A minibinder against a DUF1292 domain-containing protein

The site on this DUF1292 domain-containing protein from Eubacteriales combines an exposed strand edge with hydrophobic side chains and scattered polar groups. A binder has to satisfy the backbone of that edge and cover the greasy surface beside it, while paying for every polar group it takes out of water. All structures and binding effects described here come from computation, and none has been measured.

Target sequence: MSYKILYEDNTEIAEYEAVNKGYRNDVIVIIDNRKYKLYITDMIRLHQDFDSEIDDYGIYQNEPNTIIVKEVSKHEIDKTINYLIKEGFFDKLGCSV

Starting binder sequence: DVIEEARKQLDGKKLTLKEIFDFLDENLVKKGYTVILEREDNKMKIIVLDEDGDFKEVAEVEVDSKENN

Backbone model:
């Protein structure tokens, strides 16, 4: 099985901003021509999003597959994705996109 | 250990999202663990990637839709 991790904005500035704001949604995993877009957040940002959604809408609906990392850096993201592929995480997401 | 204690506290419980997020933050994420949440309706599976890269399913939690004060 072959895979590739694609960062739509693969610049150092984009990584710096992602680490600082605690969120990144431009990470795509490509497995055998299937594309999976990931929602990656740190815990500070997740709390902020939760509070904001409650204030604005009275409810919070998390994404079906939220990945919470210590730091939204390429290092932590790459490590996590490599693990998820080994465990077959993306296989259950296959046809449901 | 941290993972086993988290399992005892979370697995099979009915918790609000706030209770879940607060627990994950204080007991897992701040200690260096990556957490993956797989949600299916009102069930949430909590999966932890430890510092060595070992994948561990910690708990399945029922999400309590009563977000209280």
């Amino acid at each position: 099985m072959s895979y590739k991790i694609l960062y739509e904005d693969n610049t150092e500035i984009a990584e710096y901003e992602a680490v600082n704001k605690g969120y990144r949604n431009d990470v795509i995993v490509i497995i055998d021509n299937r594309k999976y877009k990931l929602y990656i957040t740190d815990m500070i940002r997740l709390h902020q999003d939760f509070d904001s959604e409650i204030d604005d809408y009275g409810i919070y609906q998390n994404e079906p597959n939220t990945i919470i990392v210590k730091e939204v850096s390429k290092h932590e993201i790459d490590k996590t994705i490599n693990y998820l592929i080994k465990e077959g995480f993306f296989d259950k997401l296959g046809c449901s996109v | 250990d941290v993972i086993e204690e988290a399992r005892k506290q979370l697995d099979g419980k009915k918790l609000t999202l706030k209770e879940i997020f607060d627990f994950l933050d204080e007991n897992l994420v701040k200690k260096g663990y990556t957490v993956i949440l797989e949600r299916e309706d009102n069930k949430m599976k909590i999966i932890v990637l430890d510092e060595d890269g070992d994948f561990k399913e910690v708990a399945e939690v029922e999400v309590d839709s009563k977000e209280n004060n």

The 69-residue binder pairs its first strand with the target's edge, through backbone hydrogen bonds from Val35, Leu37 and Arg39 to target Ile68, Thr66 and Pro64. Its second helix lies against target Met43, His47 and Phe50, and its other strands reach target Tyr83 and Glu87. Every change is made in the binder, on top of the current lead, which is initially this design.

Carrying p.Thr34Val, the binder is predicted to bind better than the starting design. Threonine in the first strand rests against target Val69 and Thr80, and valine keeps both neighbors while several contacts shift elsewhere. Exchanging a hydroxyl for a methyl preserves the branched shape that strands favor and probably makes burial cheaper. Val34 is carried forward.

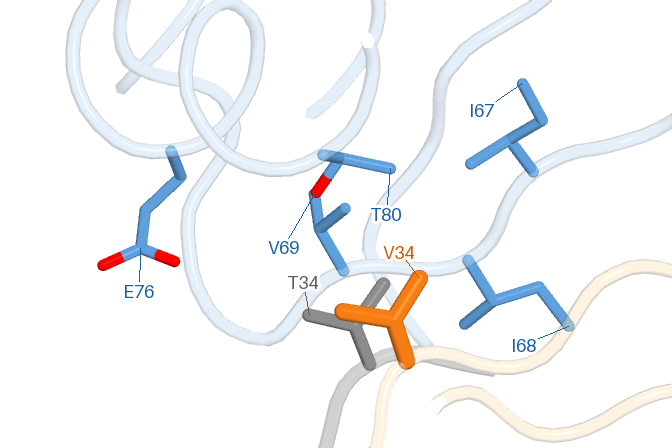
Close-up of p.Thr34Val near target Val69 and Thr80, with the old side chain gray, the new one orange and target residues blue. Dashes in these pictures mark polar contacts in a single prediction; the discussion ignores those that don't recur across predictions.

The p.Leu49Ser mutant is expected to lose a great deal of affinity. Leucine reaches from the second strand to target Tyr83 and Leu84, whereas with serine the complex cannot be modelled reliably. A small polar side chain presumably leaves that hydrophobic surface uncovered. Leu49 stays.

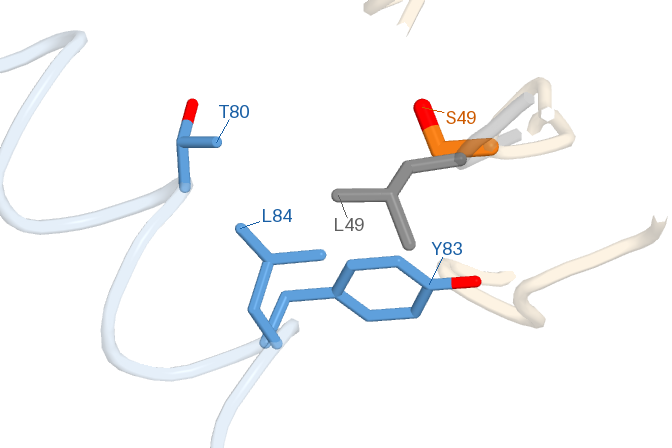
p.Leu49Ser with target Thr80, Tyr83 and Leu84.

The binder bearing p.Leu17Glu is predicted to stick less well than the current lead. Glutamate on the second helix meets the same target rings as leucine, Phe50 and Tyr60, so the likely cost is placing a carboxylate against aromatic surface. The change is dropped.

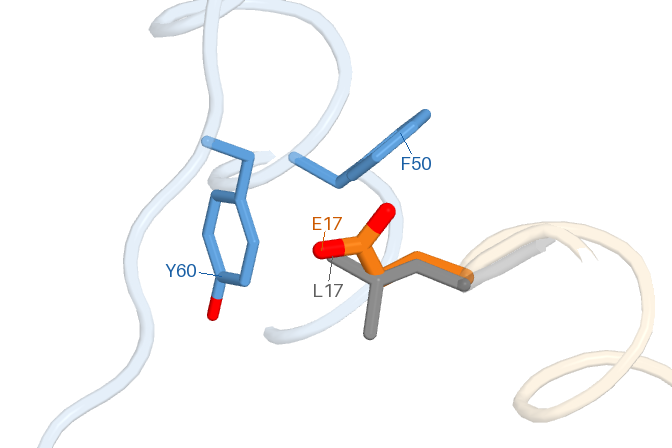
p.Leu17Glu with target Phe50 and Tyr60.

With p.Asp25Asn, modelled binding is far worse. Aspartate, further along that helix, lies against target Met43, and the asparagine mutant has no dependable placement. The two are nearly the same shape, which points to the charge, although the Met43 contact does not explain so large an effect. Asp25 stays.

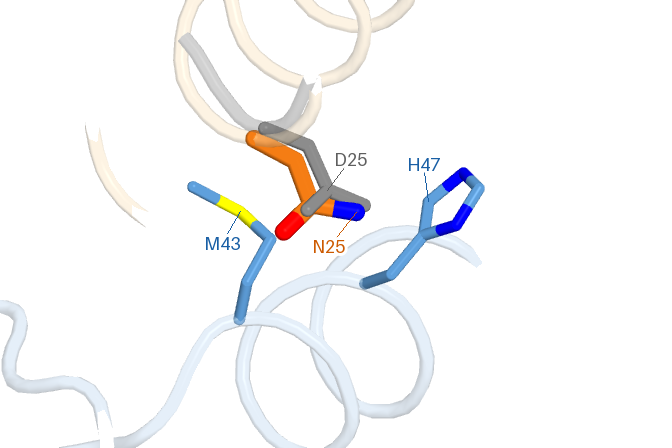
p.Asp25Asn with target Met43 and His47.

The p.Phe55Val mutant is expected to gain affinity. Phenylalanine in the third strand touches target Glu87 and Phe89, while valine retains only Glu87. The lost contact hardly explains a gain; perhaps a compact, strand-favoring residue simply fits better. Val55 joins the lead.

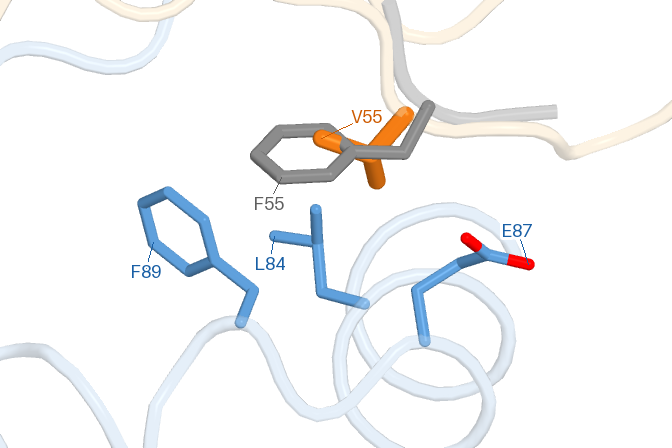
p.Phe55Val with target Leu84, Glu87 and Phe89.

The binder bearing p.Ile36Val + p.Arg39Ala + p.Leu49His is predicted to stick far less well. In the lead, Ile36 nestles among target Ile67, Leu84 and Phe89, Arg39 hydrogen-bonds to target Asn62, and Leu49 covers target Thr80 and Tyr83. The mutant's position is uncertain. Trimming a hydrophobe, removing a hydrogen-bonding side chain and adding a polar ring could each hurt, and all are discarded.

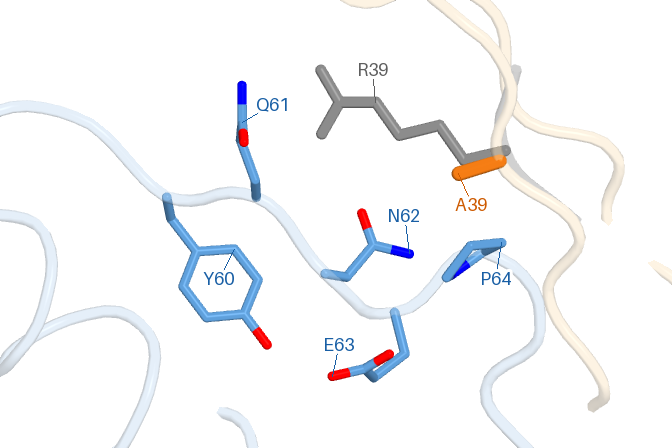
p.Arg39Ala near target Asn62 and Pro64, with the mutant superposed on the earlier design's pose.

Carrying p.Val35Leu + p.Leu37Asn + p.Gly53Ala, the binder is computed to bind far worse. Val35 and Leu37 pair with the target strand and both lean on its Ile68, while Gly53 only grazes target Tyr83 and Glu87. No trustworthy complex emerges. Asparagine is polar and a poor strand former, making it a plausible culprit, but no mutant separates it from the others. The lead stands.

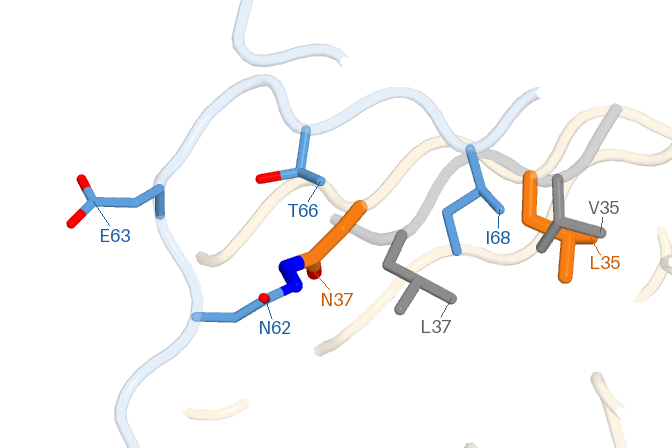
p.Val35Leu and p.Leu37Asn with target Asn62, Thr66 and Ile68.

The p.Leu17Glu + p.Phe21Ile + p.Ile36Thr mutant is expected to lose much of its affinity. Leu17 and Phe21 share target Phe50 and Tyr60, Phe21 also reaches target Leu46, and Ile36 occupies the patch around target Ile67. The new arrangement is unresolved. Glu17 is already unfavorable alone, and the other changes probably weaken hydrophobic cover on both sides of the paired strands. None is kept.

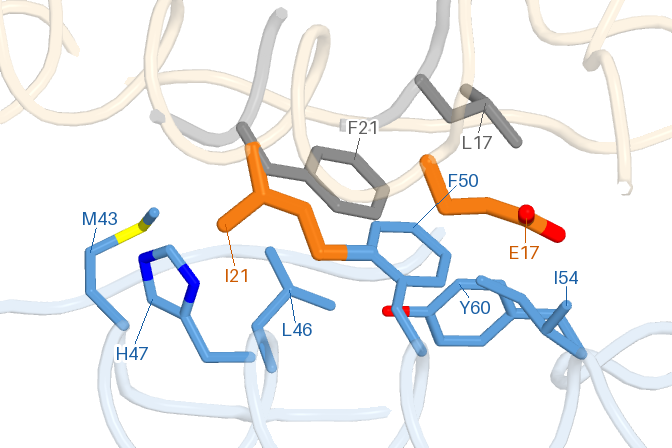
p.Leu17Glu and p.Phe21Ile with target Leu46, Phe50 and Tyr60.

The binder bearing p.Leu24Val + p.Arg39Gln is predicted to stick better. Leu24 in the second helix brushes target Ile68, and valine brushes target Met43 as well. Gln39 preserves arginine's hydrogen bonds to target Asn62 and Pro64, so these need no positive charge. The helix seems to reseat: Phe21 gains target Met43, Asp25 gains target His47, and Leu17 trades target Tyr60 for Asn62. Both changes go forward, with the credit undivided.

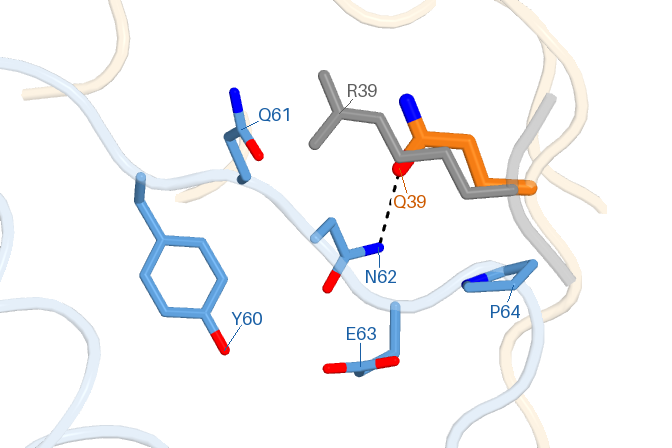
p.Arg39Gln with target Tyr60, Asn62 and Pro64.

Carrying p.Glu38Gln + p.Asp52Lys + p.Asp54Leu, the binder improves on the current lead in predicted binding. Glu38 lies against target Phe89, whereas glutamine hydrogen-bonds to target Asn65. Loop position 52 skims target Tyr83 either way. Leu54 removes a carboxylate from beside target Glu87, and the neighboring Val55 backbone gains a hydrogen bond to that glutamate. Shedding negative charge near an acidic residue plausibly helps, though the individual contributions are unknown. All three are adopted.

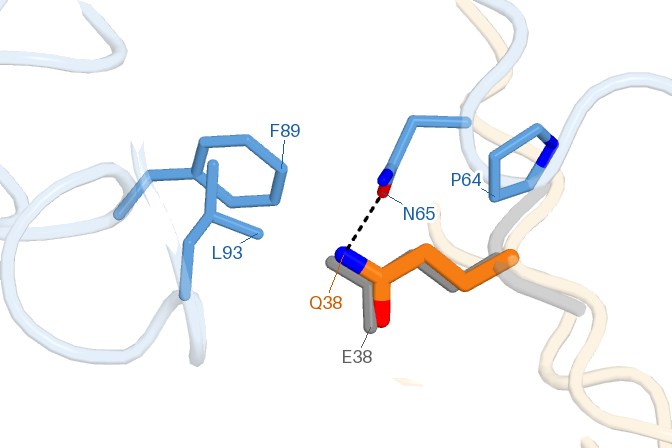
p.Glu38Gln with target Asn65 and Phe89.

The p.Glu67Asp mutant is expected to keep about the affinity of the current lead. This glutamate in the binder's tail has no stable partner, and aspartate only glances off target Phe50 and Ile54. A conservative change at the margin apparently matters little, and Glu67 stays.

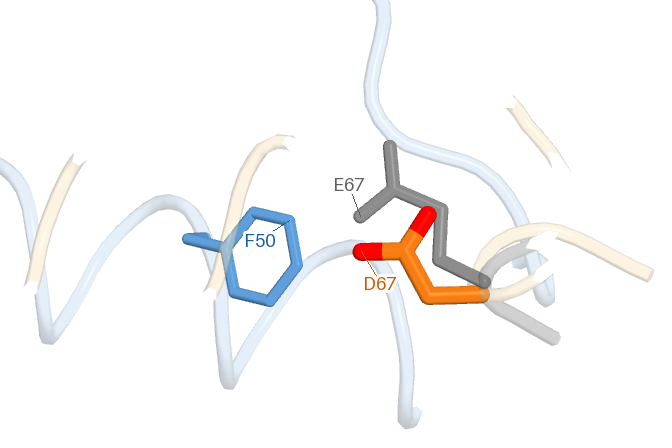
p.Glu67Asp with target Phe50.

The binder bearing p.Asp25Tyr is predicted to stick less well. Aspartate now hydrogen-bonds to target His47 while touching Met43. Tyrosine contacts both but loses the bond, and binder Asp22 picks one up to the histidine instead. Together with the asparagine result, this suggests that a carboxylate suits position 25. The lead is unchanged.

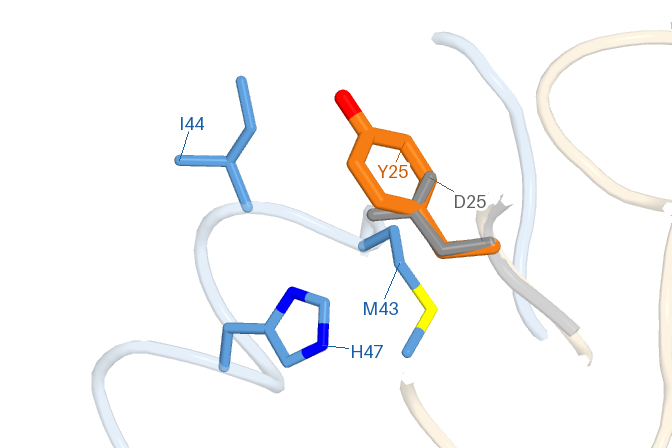
p.Asp25Tyr with target Met43, Ile44 and His47.

Carrying p.Tyr33Gln, the binder is modelled to bind much like the current lead. Either side chain in this loop makes only slight contact with target Ile68, so the ring seems to contribute little. Tyr33 is retained.

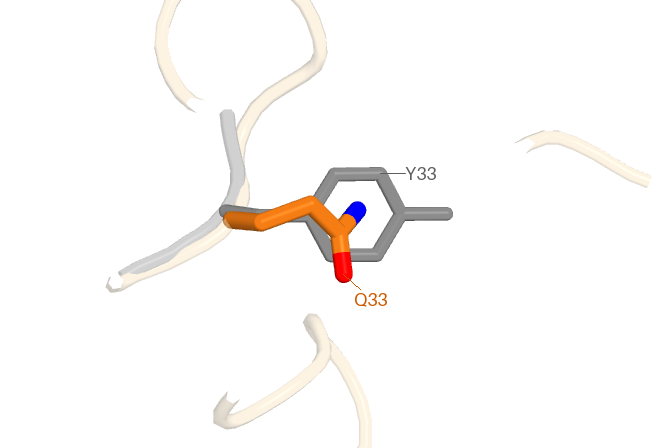
p.Tyr33Gln, with no target residue near enough to be drawn.

The p.Asp25Gln + p.Leu49Tyr mutant is expected to lose affinity heavily. Glutamine keeps aspartate's contacts, including the hydrogen bond to target His47, but lacks its charge. Tyrosine keeps target Tyr83 and exchanges Thr80 for Leu84 and Glu87, while the Val55 backbone bond to Glu87 and the Leu17 contact with target Asn62 disappear. The missing charge, the bulkier ring or both may be responsible, and neither change is kept.

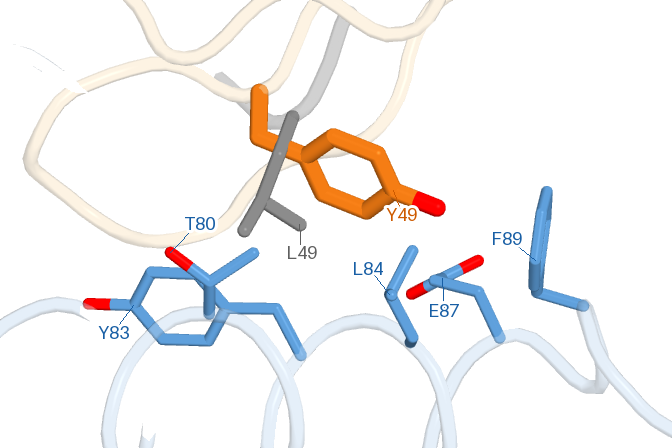
p.Leu49Tyr with target Thr80, Tyr83, Leu84 and Glu87.

The binder bearing p.Val34His is predicted to stick less well. Histidine keeps valine's contact with target Val69 and adds hydrogen bonds to target Thr80 and the Lys70 backbone. However, binder Val29 leaves target Ile68, and Val55 loses its bond to target Glu87. The new bonds apparently do not repay the burial of a larger, polar group. Val34 stays.

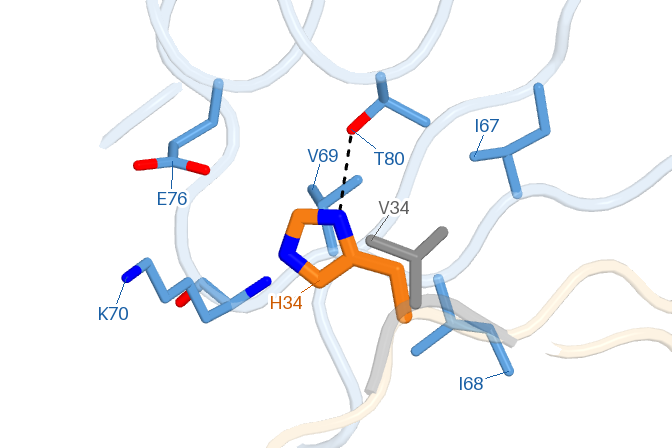
p.Val34His with target Val69, Lys70 and Thr80.

Carrying p.Leu54Lys, the binder is computed to bind about as well as the current lead. Leucine scarcely reaches target Glu87, whereas lysine forms a salt bridge with it, and binder Gln38 gains contact with target Phe89. An exposed ion pair may earn little more than it costs in lost hydration. Leu54 remains.

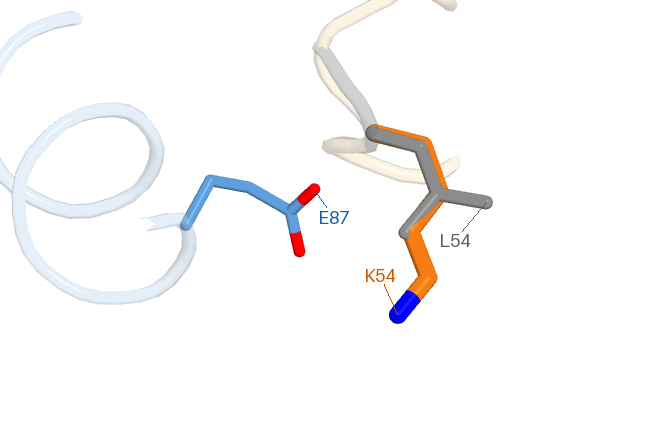
p.Leu54Lys with target Glu87.

The best design overall carries p.Leu24Val + p.Thr34Val + p.Glu38Gln + p.Arg39Gln + p.Asp52Lys + p.Asp54Leu + p.Phe55Val. It is predicted to bind far better than the start, with a confidently modelled interface.

Final binder sequence: DVIEEARKQLDGKKLTLKEIFDFVDENLVKKGYVVILQQEDNKMKIIVLDEKGLVKEVAEVEVDSKENN

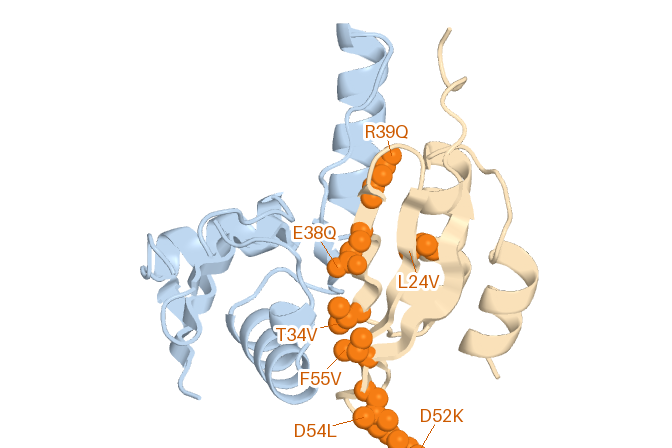
The final complex, with the target pale blue, the binder pale orange and side chains that differ from the start as orange spheres.

The predictions favor a binder that pairs with the target's strand edge and keeps hydrophobic cover on both sides. On one side, Val35 and Leu37 meet target Ile68, while Leu17 and Phe21 supply nonpolar surface around target Tyr60, Asn62 and Phe50. On the other, Val34 meets target Val69, Ile36 fits among target Ile67, Leu84 and Phe89, and Leu49 covers target Tyr83. Support for positions 21 and 35 to 37 comes only from their contacts and from combined changes.

Among polar positions, the models prefer aspartate at 25 facing target His47, and accommodate glutamines at 38 and 39 facing target Asn65 and Asn62. Near target Glu87 they favor a compact valine at 55 and, tentatively, a nonacidic residue at 54, while positions 33 and 67 tolerate the changes tried. They argue against neutralizing Asp25, putting polar or charged groups at 17, 34 or 49, and assuming that an extra hydrogen bond or salt bridge will improve a design.